Tuning a minibinder against an Armillaria LysM protein

The target is a LysM domain-containing protein from Armillaria, possibly a single domain of it.

Target sequence: MTKDSRVLTREGSTEYEEDTSGKHVRNSNCARKHTVVAGDNCNDISAAFNVSTFQLAHVNPAIDALCNNLQIGQVLCLGITGQDCNQTEIVMSGDSCSGIALANDIGLATLLVNNRNVNSACSNLLLDTVLCVAANIIPYT

Starting binder sequence: SSAREFLATPEGSALFKRLRKPFVRQYMRAVEANGGRELDFEALARRYLAGVDLSDDVRREILRGFVRIYDRFMAQ

Here is the predicted structure of the unmutated complex.
Amino acid sequence: MTKDSRVLTREGSTEYEEDTSGKHVRNSNCARKHTVVAGDNCNDISAAFNVSTFQLAHVNPAIDALCNNLQIGQVLCLGITGQDCNQTEIVMSGDSCSGIALANDIGLATLLVNNRNVNSACSNLLLDTVLCVAANIIPYT
Amino acid sequence: SSAREFLATPEGSALFKRLRKPFVRQYMRAVEANGGRELDFEALARRYLAGVDLSDDVRREILRGFVRIYDRFMAQ
């Protein structure tokens, strides 16, 4: 059995800071949108709208790494047509990358390629992170 | 068979996934408690499914599906 790191608990943060340029978002068809309301944070948006933590940050490069700069009324893209994973799972206590992959009948490599905020050792998997569990590789650009 | 056909429907697929996820979580926790060493996945799946209110033919097809997914995962 493939072994990986246990879930780490840290509210509202992501380990993956690489973003796409703002031009990437401007040059693509946004398939789904959300207007920020009072009390929103990135994990709650990700969970409520089935958008992975990685994808939300990837398609909205203006969001800072800790999701501290959301403004009420800001319109977020939740996914770009052709690059939109809508099969997600919320990380729970005791989860591991290999366990999530097995539970969703997907390859571990596919899980990691689709969730680039998670390192290959799965040592930075945080509680309440939302993962894309699609069986196909999402062609994020 | 009618069990296989049921499991191919949206309702049957949802049932399959609803049973698979908690079982896999339990299995993975048991493996960790066993020092990371593999356990008999099929035997544990069979025991788990025996406690679920299912017809015998649906139970057998779900078990077959669990084992097929596990074998595929372990072959990677």

Every structure here is computed, and every binding outcome is a prediction drawn from those modelled interfaces rather than a measurement.

Y70D may render the binder less potent at binding the target than the starting design. Y70, on the binder's fourth helix, rests against target L102, whereas aspartate finds no steady partner. The binder shifts: its R20 moves a backbone hydrogen bond from target A103 to L102, and its R25 and R29 lose their contacts with target M92 and S93. A short, charged side chain is probably a poor substitute for an aromatic ring beside a leucine. The starting design remains the incumbent, the best design so far.

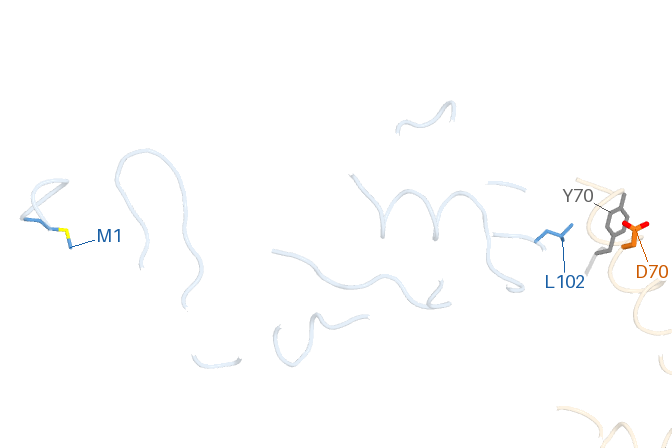
Y70D near target L102, with the old side chain in gray, the new one in orange and target residues in blue. Throughout, dashed lines are the polar contacts of just the one model drawn; the description keeps to bonds found in a majority of the models.

For the Y27R/F73L mutant, the predicted strength of binding shrinks sharply, and no reliable bound arrangement emerges. Binder Y27, on helix 2, has no steady target contact, while F73, on helix 4, lies against target S98, A101 and L102. Leucine may cover that patch less well than a flat ring, but the new arginine could also be responsible. Both mutations are dropped.

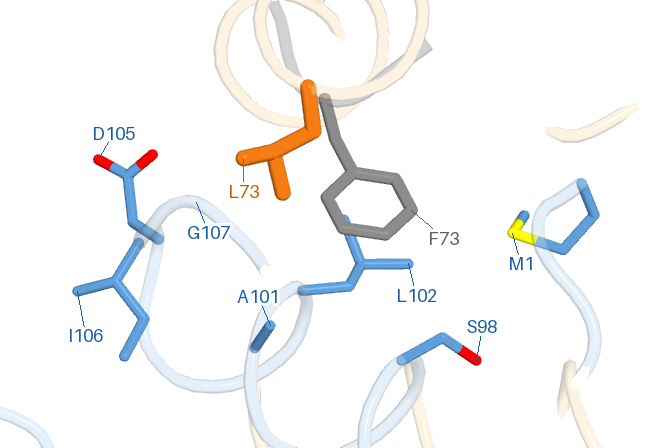
F73L overlaid on the incumbent's pose, near target S98, A101 and L102.

Under P22M/Y48F, the modelled interface becomes stronger. Neither position, on binder helices 2 and 3 respectively, touches the target steadily before or after, so the contacts do not explain the gain. Replacing a proline can regularize a helix, and removing tyrosine's hydroxyl can suit a buried site, but neither mutation is tested alone. This mutant becomes the incumbent.

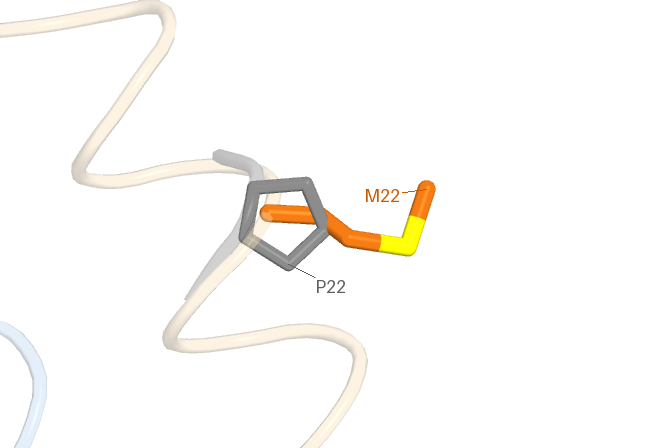
P22M, with no target residue close enough to be drawn.

K21H/Q76E may leave the binder about as potent as the incumbent. K21, on helix 2, forms a salt bridge with target E89, touches A103 and hydrogen-bonds to N104. Histidine keeps the latter two contacts and gives up the bridge. At the binder's C-terminus, Q76 only grazes target I106, G107 and L108, while glutamate settles against G107. Either the bridge is dispensable or the two changes offset each other. The incumbent stays.

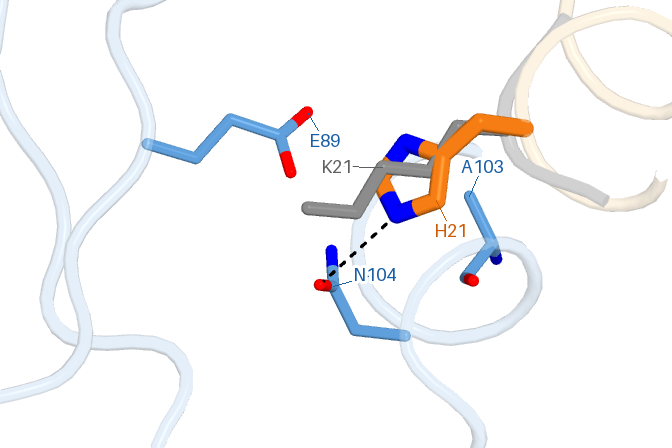
K21H near target E89, A103 and N104.

For the K21E mutant, the computed strength of binding falls steeply. Where lysine paired with target E89, glutamate places a like charge next to it. Binder K17 picks up a salt bridge to E89, but R25 loses its own, and R20 comes away from target N104. Since the histidine mutant fares acceptably without a bridge from position 21, repulsion is a likelier cause than the missing bridge alone. The mutation is discarded.

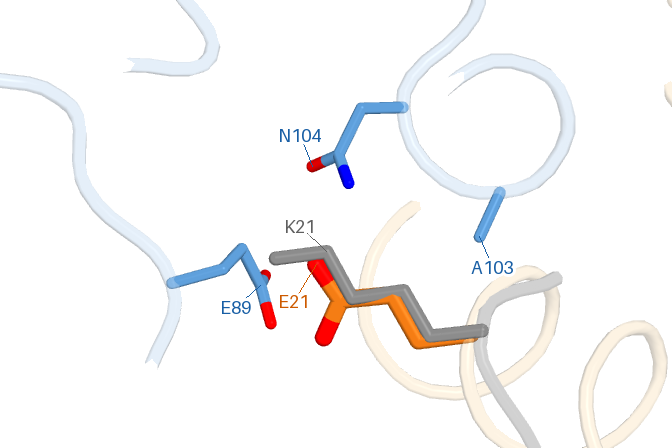
K21E near target E89, A103 and N104.

Under V24S/Y70D, the interface is predicted to become much weaker, with no dependable placement of the binder. V24, on helix 2, nestles against target G99, L102 and A103, and Y70 also meets L102. Both mutations put small polar groups against this largely nonpolar surface. Y70D was already unfavorable alone, and serine may compound the damage, although the background has changed since then. Neither is kept.

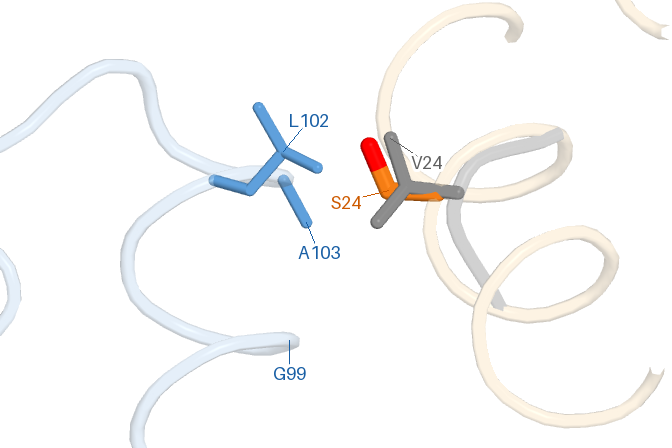
V24S overlaid on the incumbent's pose, near target G99, L102 and A103.

K21L/F73Q may render the binder far less potent than the incumbent. Leucine at 21 only brushes target E89 and A103, giving up the salt bridge and the hydrogen bond to N104. Glutamine at 73 still meets target L102 and hydrogen-bonds to the I106 backbone, but leaves S98 and A101. Binder K17 again replaces R25 as a partner of target E89, while R25 turns to the I90 backbone. The new polar bonds apparently cannot repay the losses, whichever mutation matters more, and the incumbent holds.

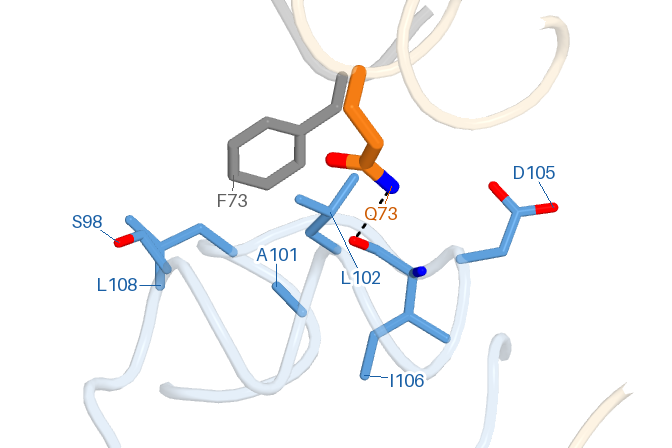
F73Q near target S98, A101, L102 and I106.

For the R20W mutant, the predicted strength of binding shrinks. R20, on helix 2, hydrogen-bonds to the backbone of target A103 and lies along A103 and N104. Tryptophan touches L102 and A103 and hydrogen-bonds to both backbones, but leaves N104. These contacts do not readily explain the decline. A flexible, positive side chain may suit this spot near the acidic target D105 better than a rigid ring. Arginine is retained.

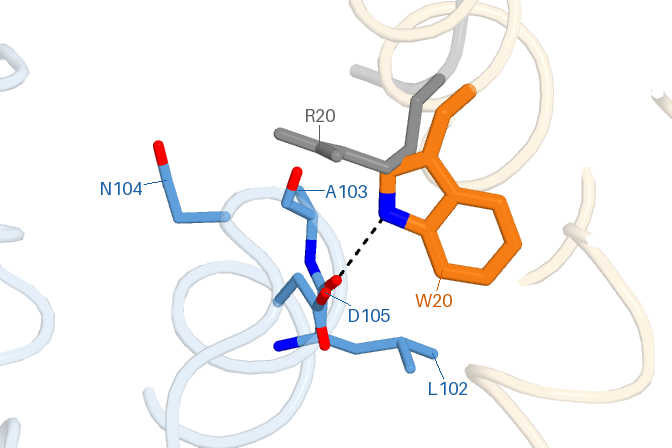
R20W near target L102, A103, N104 and D105.

Under R20K/F41M, the computed interface becomes much weaker, and the binder's position is uncertain. Lysine preserves the charge of R20 but lacks the broad guanidinium group with which arginine can bond to the backbone of target A103. F41, on binder helix 3, scarcely reaches target L102, so replacing it might instead disturb the binder's own core. The two effects cannot be separated, and both mutations are dropped.

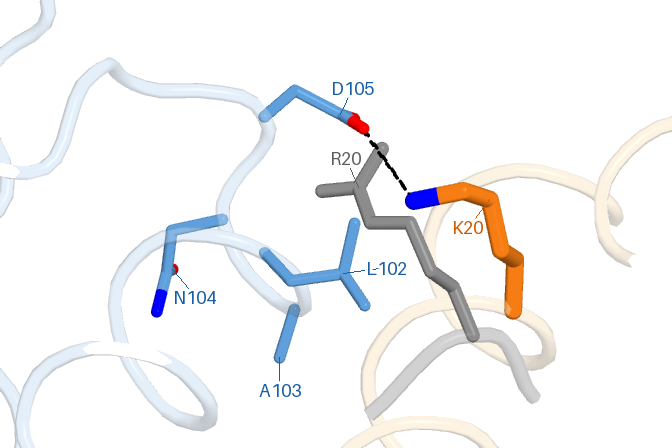
R20K near target L102, A103, N104 and D105.

K21E/F73L may make the binder far less potent, and it yields no trustworthy complex. The mutant reverses the charge facing target E89 and removes the ring lying over S98, A101 and L102. Because K21E alone already causes a large predicted loss, this result says little about leucine at 73. The incumbent is unchanged.

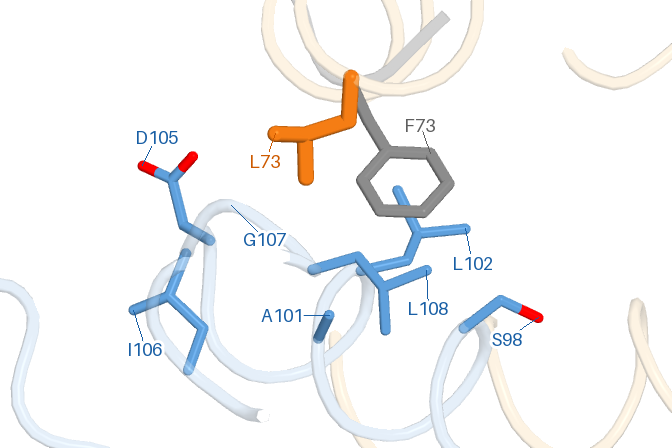
F73L near target S98, A101 and L102.

For the R25E/Y70S mutant, the expected strength of binding drops greatly, again without a reliable bound model. R25, on helix 2, forms salt bridges with target E89 and D95 and leans on M92. Glutamate would presumably be repelled by both acids, while serine at 70 would withdraw the ring from target L102. Either could be costly, and neither is carried forward.

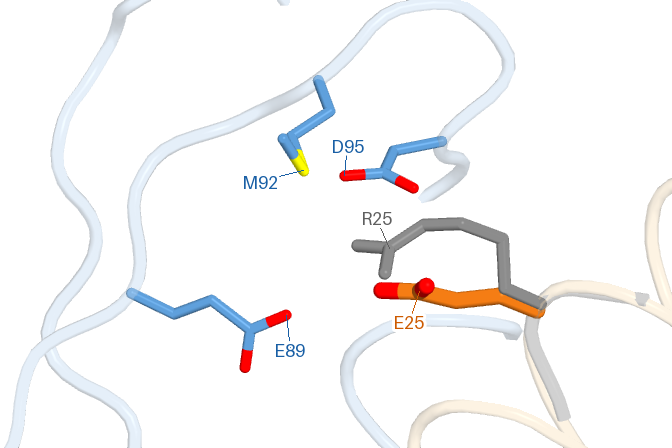
R25E overlaid on the incumbent's pose, near target E89, M92 and D95.

Under I69T, the modelled interface becomes stronger. Position 69, on helix 4, touches target D105 with either side chain, but threonine is smaller and more polar, plausibly a better neighbor for a carboxylate. Binder R20 now forms a salt bridge with D105, and Q76 rests on target G107 and hydrogen-bonds to the L108 backbone. These gains seem to outweigh R20's lost contact with target N104 and K21's with A103, so the benefit may be largely indirect. I69T joins P22M/Y48F in the new incumbent.

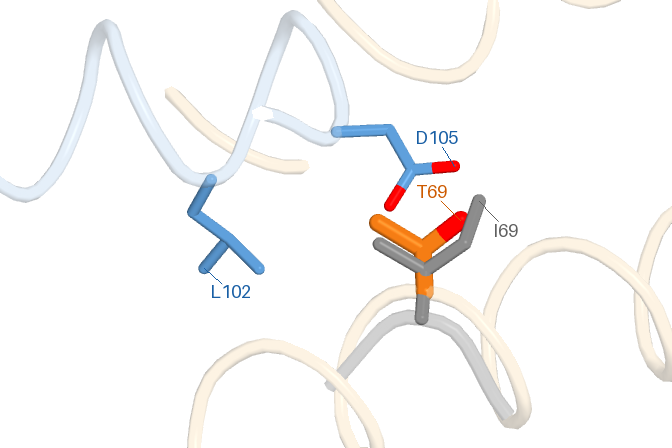
I69T near target L102 and D105.

T69L/F73M may render the binder far less potent than this incumbent, with no convincing bound structure. Leucine returns a nonpolar group to the side of target D105, and methionine replaces the rigid ring over S98, A101 and L102 with a flexible chain. Both changes are plausible liabilities, but their shares are unknown. The mutant is set aside.

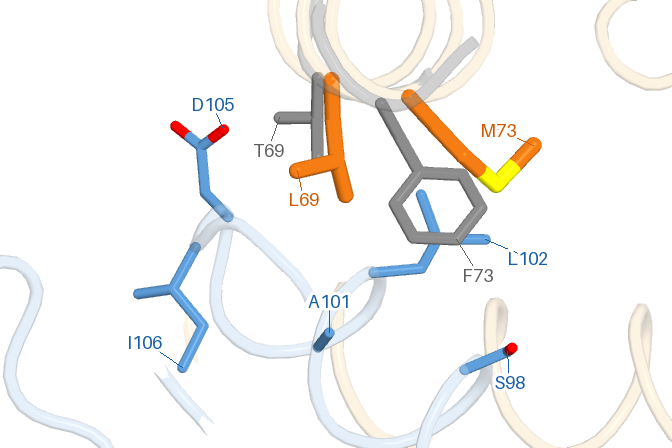
T69L/F73M overlaid on the incumbent's pose, near target S98, A101, L102 and D105.

For the M28I mutant, the predicted strength of binding declines. M28, on helix 2, lies against target G99, and so does isoleucine, so the contacts alone give no explanation. Glycine leaves the target's helix backbone exposed, and methionine's long, unbranched chain may fit against it more closely than a branched one. Methionine stays.

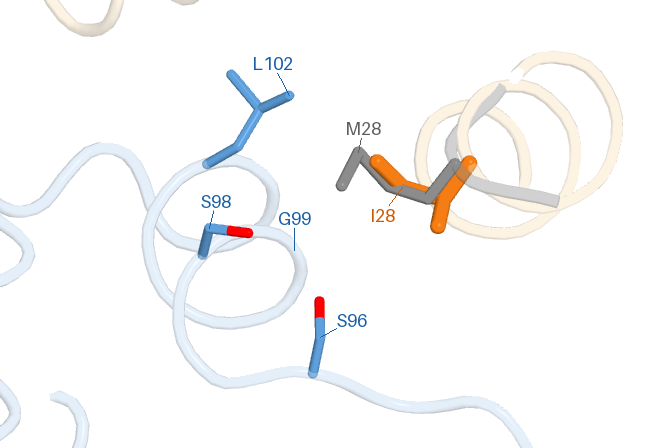
M28I near target S98, G99 and L102.

Under M28Q, the computed interface also becomes weaker. Glutamine reaches target G99 as well, with a similar length to methionine but a polar tip. Taken with M28I, this suggests that the site favors a side chain that is both flexible and nonpolar. The incumbent is kept.

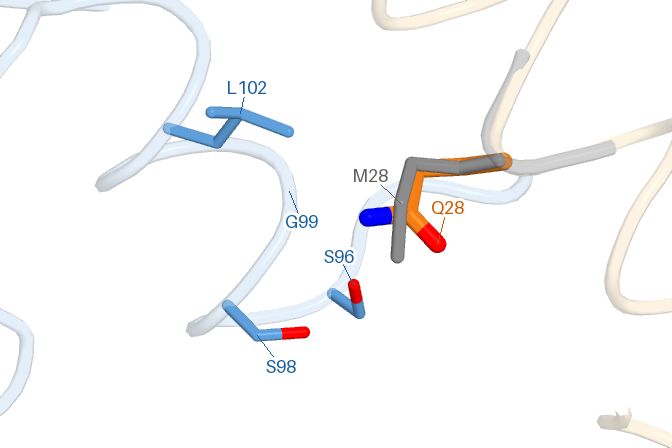
M28Q near target S98, G99 and L102.

R20Q/K21R may leave the binder much less potent. Glutamine at 20 touches target A103 but forfeits arginine's backbone hydrogen bond there and its salt bridge to D105. K21 only skims target E89 and A103 in the incumbent, whereas arginine bridges to E89 and hydrogen-bonds to the I90 backbone. Meanwhile binder R25 loses its E89 bridge and Q76 releases target G107 and L108, though M28 gains a contact with S98. The new bridge thus seems merely to replace an existing one while other links are lost. Neither mutation is adopted.

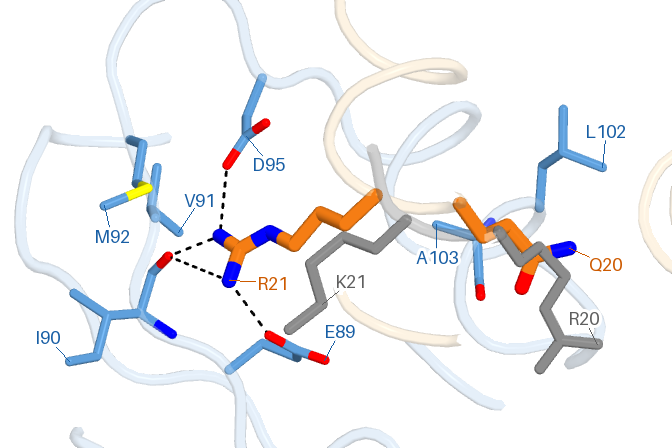
R20Q/K21R near target E89, I90 and A103.

For the F73S/Q76Y mutant, the modelled strength of binding shrinks. Serine at 73 hardly reaches target L102 and abandons S98 and A101, and binder Y70 also loses L102. Tyrosine at 76 gives up the hydrogen bond to target L108, but lies along D105, I106 and G107 and hydrogen-bonds to both the side chain and backbone of D105. It may partly compensate for the missing phenylalanine, although no single mutant tests this. The incumbent remains.

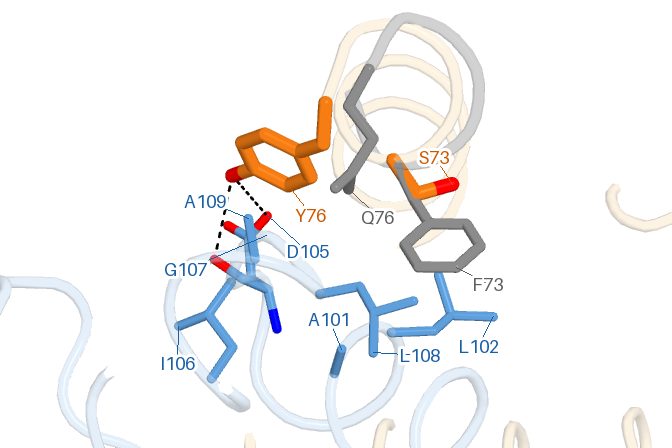
F73S/Q76Y near target L102, D105, I106 and G107.

The best design overall is P22M/Y48F/I69T, which is predicted to bind far better than the starting design and has a confidently modelled interface.

Final binder sequence: SSAREFLATPEGSALFKRLRKMFVRQYMRAVEANGGRELDFEALARRFLAGVDLSDDVRREILRGFVRTYDRFMAQ

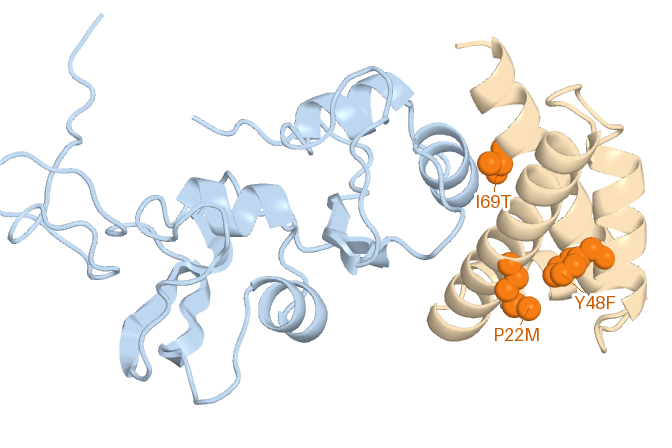
The whole final complex, with the target in pale blue, the binder in pale orange and side chains that differ from the start as orange spheres.

The predictions favor a binder that uses helices 2 and 4 to cover the target's helical patch from S98 to A103 with nonpolar side chains. V24 sits against target L102 and A103, a flexible methionine at 28 against G99, Y70 against L102, and F73 across S98, A101 and L102. Every mutant that replaces one of these has weaker predicted binding, though only positions 28 and 70 are tested alone.

Around that patch, the models favor positive charge facing the target's acids: R25 for E89 and D95, and R20 and R72 for D105, with R20 also bonding to the A103 backbone. Threonine is preferred to isoleucine at 69, beside D105, and Q76 extends the interface to target G107 and L108. M22 and F48 are favored as a pair despite making no steady target contact. The predictions argue against acidic residues facing target E89, small polar replacements over L102, and trading established nonpolar contacts or arginine salt bridges for new hydrogen bonds.